Student: Which surface of the target, the IrrE N-terminal-like domain-containing protein from Listeria, does this 80-residue minibinder cover?

The target: MWVKKEVADLINKHGTNEPVELCDILGILLISWDMHEDMNGIYKYLRRNKLIYYNNRLPEHRVRFVIAHELAHAILHPNSNAAYLRNTSWTMLSKAEKQAHEFATYLLIHGINRSDYETKKNLLRAIGIPMEMERFI

The starting binder: SKDEVAGILSHYLADDDIEELLDRLINSDDEEVRAIKASLIKNSGVSLEELEEGLEAYKNSDDKKEAADDFTLFFARSQA

Tutor: It covers a group of strands and adjoining loops. The target's strands offer hydrophobic side chains, including Ile31, Trp33, Leu46 and Leu51, with charged Asp34, Lys44, Arg47 and Arg57 around them. The binder meets these mainly with its first, third and fifth helices. All structures and binding effects here are model predictions, not experimental findings.

Student: In the model, do the binder replacements Leu40Lys and Thr72Lys tighten or loosen the complex?

Tutor: They loosen it greatly, leaving no reliable pose. The binder's Leu40, in the third helix, rests on the target's Trp33, and Thr72, in the fifth, on Leu46. Burying charge against either hydrophobic residue is probably costly.

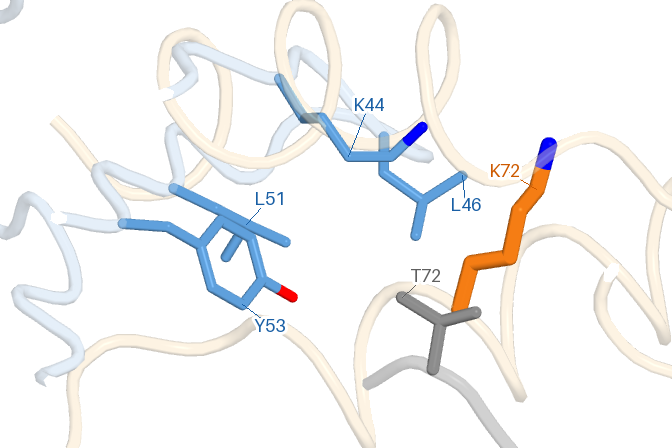
Thr72Lys overlaid on the parent pose near Lys44, Leu46, Leu51 and Tyr53, with the old side chain gray, the new one orange and target residues blue. Dashes in these pictures mark polar contacts in a single prediction; some don't hold up in repeat predictions, and the text doesn't count them.

Student: Would Ser44Phe, Asp70Glu and Gln79Met be worth keeping?

Tutor: No, predicted binding declines. The binder's Phe44 and Met79 both reach the target's Trp33, but Met79 lacks glutamine's hydrogen bond to the Ser32 backbone. Glu70 drops the salt bridge to Arg47, and the binder's Asn43 loses its bond to the Asp34 backbone. The added packing may not repay those polar losses.

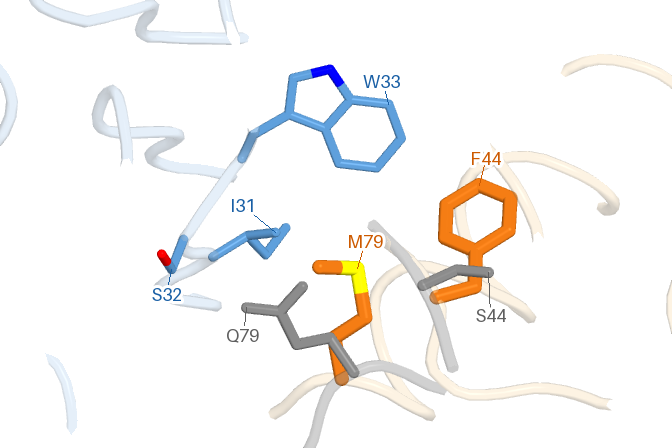
Gln79Met and Ser44Phe beside the target's Ile31, Ser32 and Trp33.

Student: Say what Leu73Thr does to the interaction.

Tutor: It loosens the predicted interaction, and the pose becomes uncertain. Leu73, in the fifth helix, lies against the target's Leu46, Asn49 and Leu51. Threonine is probably too short and polar to fill that space.

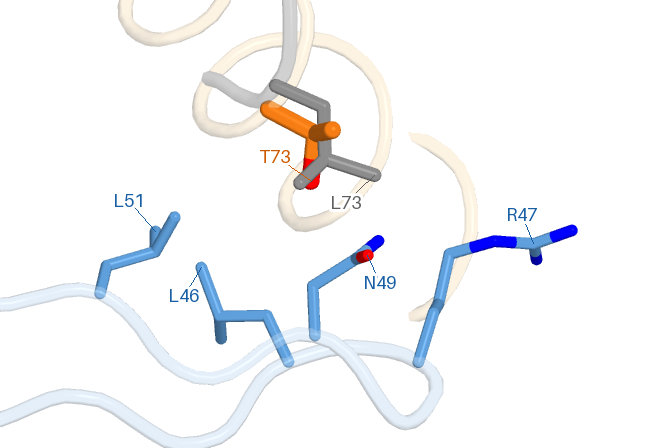
Leu73Thr near the target's Leu46, Arg47, Asn49 and Leu51.

Student: Ser10Thr with Asp70Asn: good idea or bad for binding?

Tutor: Good idea: predicted affinity rises, and this mutant becomes the parent sequence. Thr10, in the first helix, keeps serine's hydrogen bond to the target's His36 backbone and its contact with Met39, though not Met35. Asn70 gives up the salt bridge to Arg47, which the binder's Asp69 takes over. Neither replacement can be credited alone.

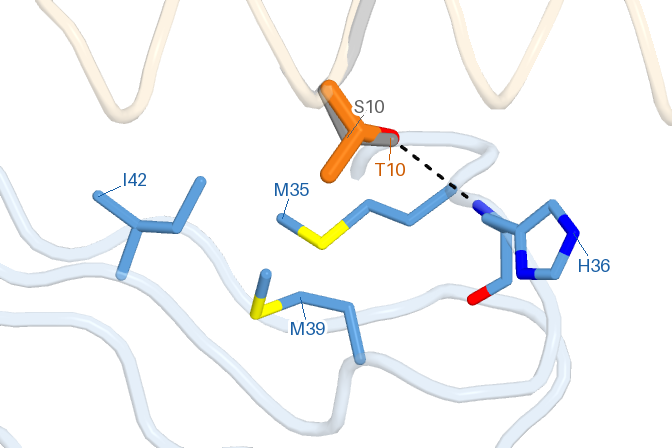
Ser10Thr beside the target's Met35, His36, Met39 and Ile42.

Student: Do Asp16Asn, Glu66Val and Leu73Asn tighten or loosen the modelled complex?

Tutor: They loosen it severely, and no dependable pose remains. The binder's loop residue Asp16 loses the charge that pairs with the target's Lys44, Glu66 is replaced beside Arg47, and a polar amide takes Leu73's hydrophobic spot. Any of these could contribute.

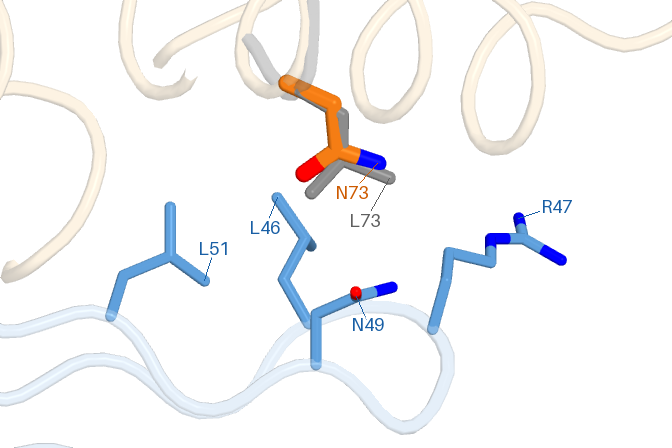
Leu73Asn overlaid on the parent pose near the target's Leu46, Arg47, Asn49 and Leu51.

Student: Are Asn70Asp, Thr72Val and Leu73Ile worth adopting?

Tutor: No, computed binding falls. Asp70 reclaims the target's Arg47 at Asp69's expense. Val72 touches Leu46 as threonine does, but Ile73 retains only Asn49, losing Leu46, Arg47 and Leu51. Either the thinner packing or the shifted salt bridge might be responsible.

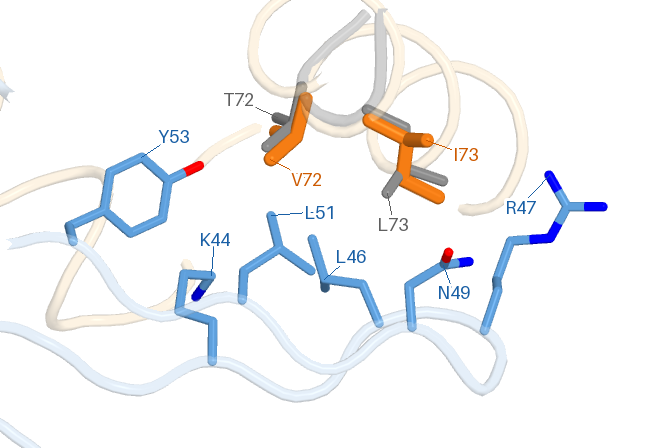
Leu73Ile and Thr72Val near the target's Leu46, Arg47, Asn49 and Leu51.

Student: What do Leu13Thr, Glu66Tyr and Leu73Ala do to the interaction?

Tutor: They loosen it drastically in the model, which finds no convincing pose. Leu13, in the first helix, sits against the target's Trp33 and Tyr53. Shrinking both it and Leu73 likely strips two hydrophobic anchors, while Tyr66 removes an acid beside Arg47.

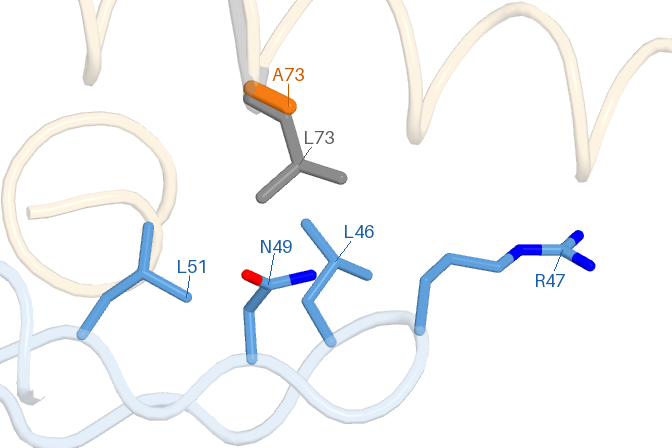
Leu73Ala overlaid on the parent pose near the target's Leu46, Arg47, Asn49 and Leu51.

Student: Is Asp3Glu with Ala80Gln a good or bad idea?

Tutor: A good one: expected affinity rises, so both enter the parent sequence. Glu3 keeps the salt bridge to the target's Arg57 and reaches His36, though it nears the like-charged Glu37. At the binder's tail, where alanine makes no lasting contact, Gln80 touches Leu29 and hydrogen-bonds to the Leu30 backbone. The extra reach of either could help.

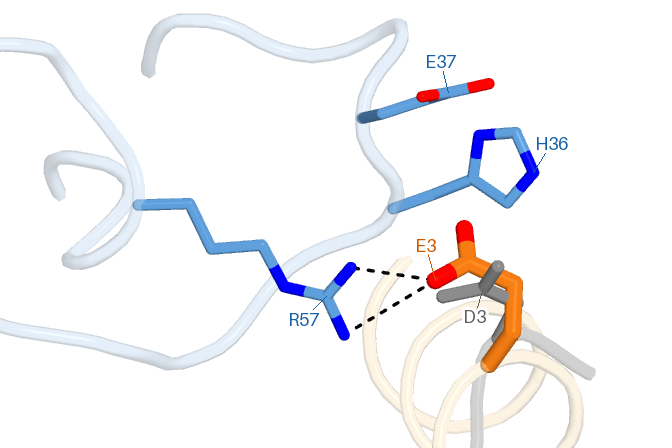
Asp3Glu beside the target's His36, Glu37 and Arg57.

Student: Is the modelled complex tighter or looser with Lys65Arg, Glu66Gln and Asp69Glu?

Tutor: Looser. In the fifth helix, Glu69 preserves the salt bridge to the target's Arg47, and Gln66 still touches that residue. Arg65 loses lysine's marginal contact with it, and Leu73 slips off it too. Removing a nearby negative charge may matter, but these small shifts give no clear explanation.

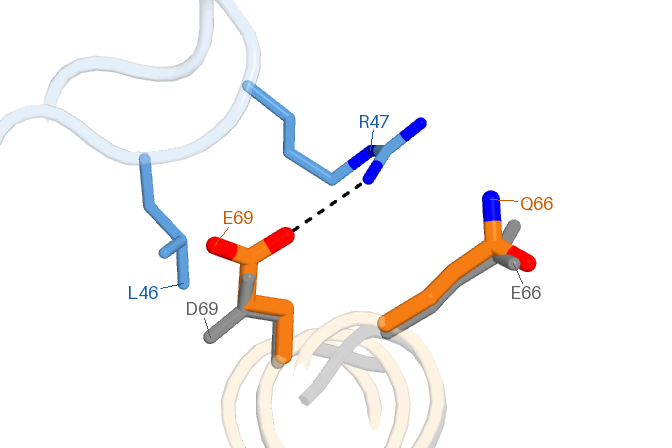
Asp69Glu and Glu66Gln beside the target's Leu46 and Arg47.

Student: Would Lys2Arg be worth keeping?

Tutor: Yes, predicted binding improves, and it joins the parent sequence. Lysine, at the start of the first helix, only grazes the target's Arg57. Arginine forms a salt bridge with Asp34, which apparently outweighs having a like charge near Arg57.

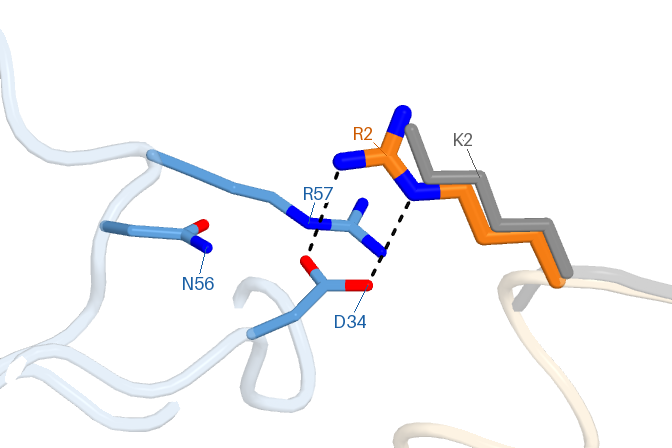
Lys2Arg near the target's Asp34, Asn56 and Arg57.

Student: Say what Asp16Tyr and Asp69Gln do to the interaction.

Tutor: They loosen the computed interaction sharply. Tyr16 loses the salt bridge to the target's Lys44 and the hydrogen bond to Asn81. Gln69 still lies against Leu46 and Arg47 but has no charge to pair. The binder's Glu66 picks up Arg47, seemingly without making up the loss.

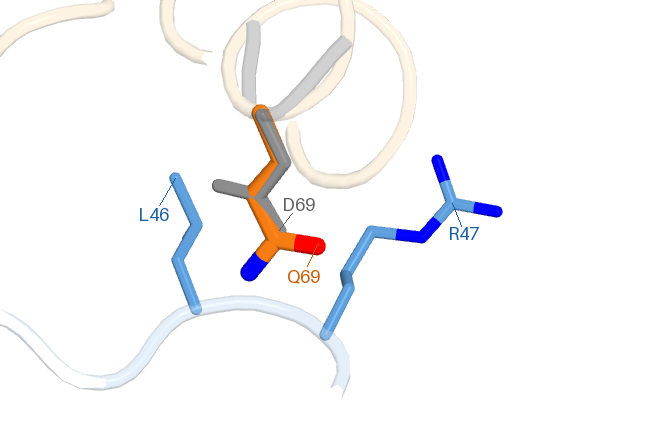
Asp69Gln beside the target's Leu46 and Arg47.

Student: Arg77Ala: good idea or bad?

Tutor: Bad idea, as predicted binding drops. Arg77, late in the fifth helix, hydrogen-bonds to the target's Asn49. Alanine cannot reach or bond to it, which suggests that this polar contact is useful.

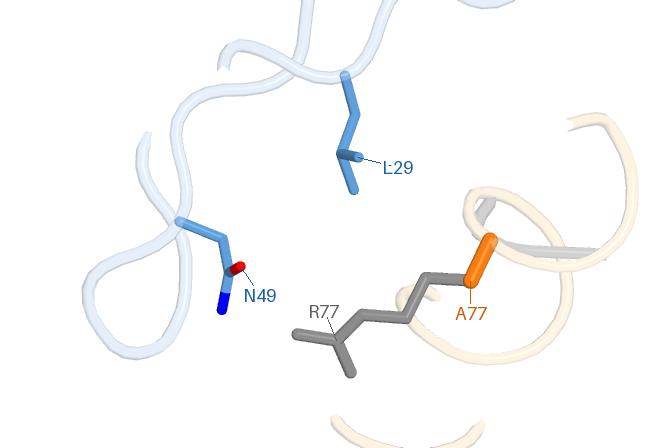
Arg77Ala near the target's Leu29 and Asn49.

Student: Do Asn43Gln, Thr72Val and Leu73Ile tighten or loosen the modelled complex?

Tutor: They tighten it, and all three pass into the parent sequence. Gln43, in the third helix, keeps the Trp33 contact and the hydrogen bond to the target's Asp34 backbone, and now also rests against Asp34. Val72 stays on Leu46, while Ile73 holds Leu46, Arg47 and Asn49, giving up Leu51. The binder's Ala6 also gains Asp34, and Arg77 gains Leu29. The same valine and isoleucine appear in the weaker Asn70Asp mutant, so their surroundings seem to matter.

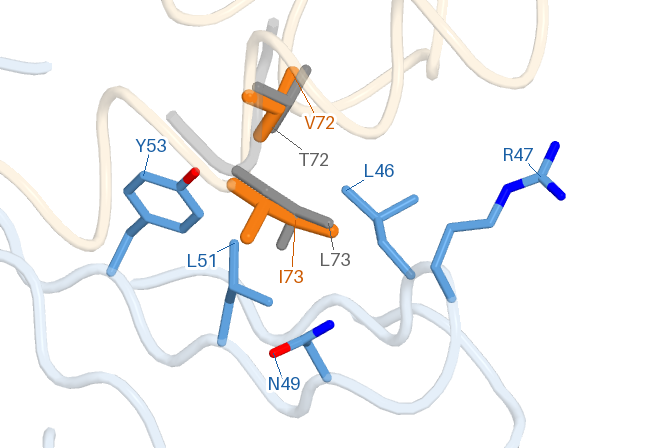
Leu73Ile and Thr72Val beside the target's Leu46, Arg47, Asn49 and Leu51.

Student: Should Asp23Thr, Arg24Tyr and Gln43Asn be adopted?

Tutor: No, expected binding declines. Positions 23 and 24, in the second helix, have no stable target contact before or after. Asn43 keeps its hydrogen bond, but both it and Ala6 stop resting against the target's Asp34. That hints that glutamine's length helps, though the other replacements could act indirectly.

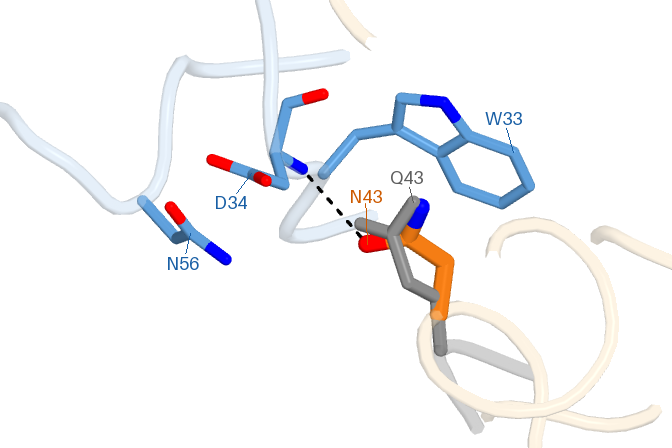
Gln43Asn near the target's Trp33, Asp34 and Asn56.

Student: What do Leu13Met and Gln43Asp do to the interaction?

Tutor: They loosen it greatly in the prediction. Met13 trades the target's Ile42 for Trp33, keeping Lys44 and Tyr53. Asp43 adds a hydrogen bond to Trp33 and keeps the one to the Asp34 backbone, but no longer nestles against Asp34. An acid near that acid may be unfavorable, although the contacts do not account for so large a drop.

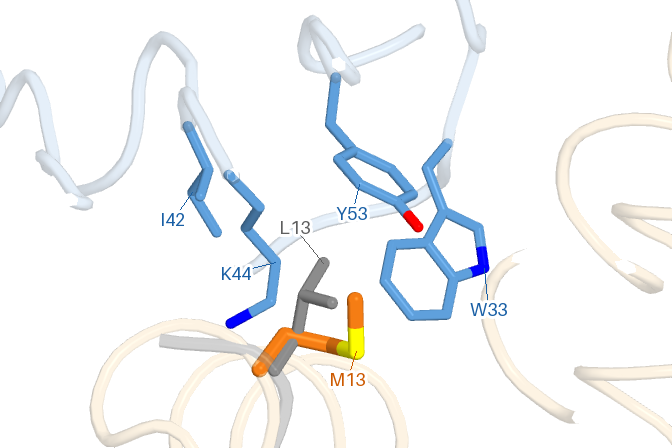
Leu13Met among the target's Trp33, Ile42, Lys44 and Tyr53.

Student: Arg2Ile with Ile73Tyr: good or bad for binding?

Tutor: Bad: predicted binding plunges, with no trustworthy pose. Ile2 cannot pair with the target's Asp34, and tyrosine may be too bulky for isoleucine's place by Leu46, Arg47 and Asn49.

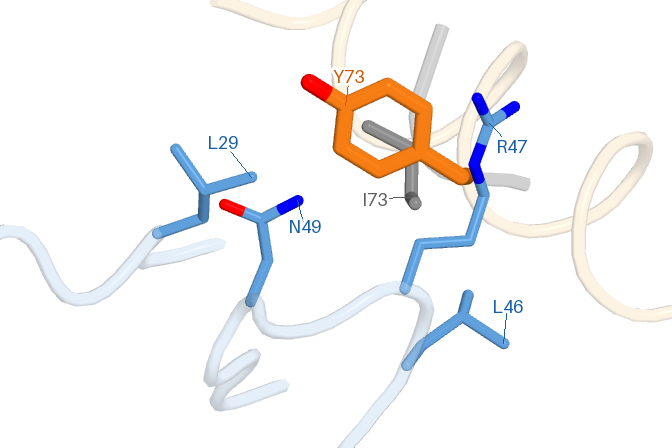
Ile73Tyr near the target's Leu29, Leu46, Arg47 and Asn49.

Student: Which design is best overall?

Tutor: The one carrying Lys2Arg, Asp3Glu, Ser10Thr, Asn43Gln, Asp70Asn, Thr72Val, Leu73Ile and Ala80Gln. It is predicted to bind far better than the start, with a confidently modelled interface.

Its sequence: SREEVAGILTHYLADDDIEELLDRLINSDDEEVRAIKASLIKQSGVSLEELEEGLEAYKNSDDKKEAADNFVIFFARSQQ

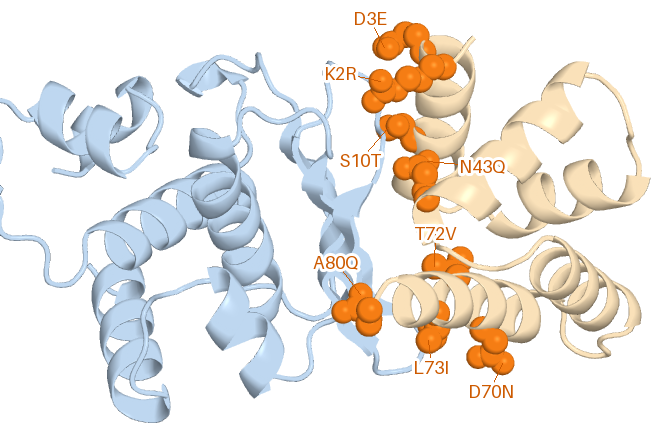
The whole final complex, with the target pale blue, the binder pale orange and side chains that differ from the start as orange spheres.

Student: What does this target want from a binder?

Tutor: The predictions favor medium-sized hydrophobic anchors: binder Leu13 against the target's Ile42 and Tyr53, Leu40 on Trp33, and leucine or isoleucine at 73 by Leu46, with valine or threonine at 72.

Around them, they favor complementary charges: binder Arg2 for Asp34, Glu3 for Arg57, Asp16 for Lys44 and Asp69 for Arg47. Binder Thr10, Gln43, Gln79 and Gln80 supply hydrogen bonds to the target's backbone, and Arg77 bonds to Asn49.

They disfavor charge on the hydrophobic patches, small, polar or bulky residues at 73, neutralizing Asp16 or Asp69, and trimming Arg77. Only Lys2Arg, Leu73Thr and Arg77Ala appear as single replacements, so the other preferences are less certain.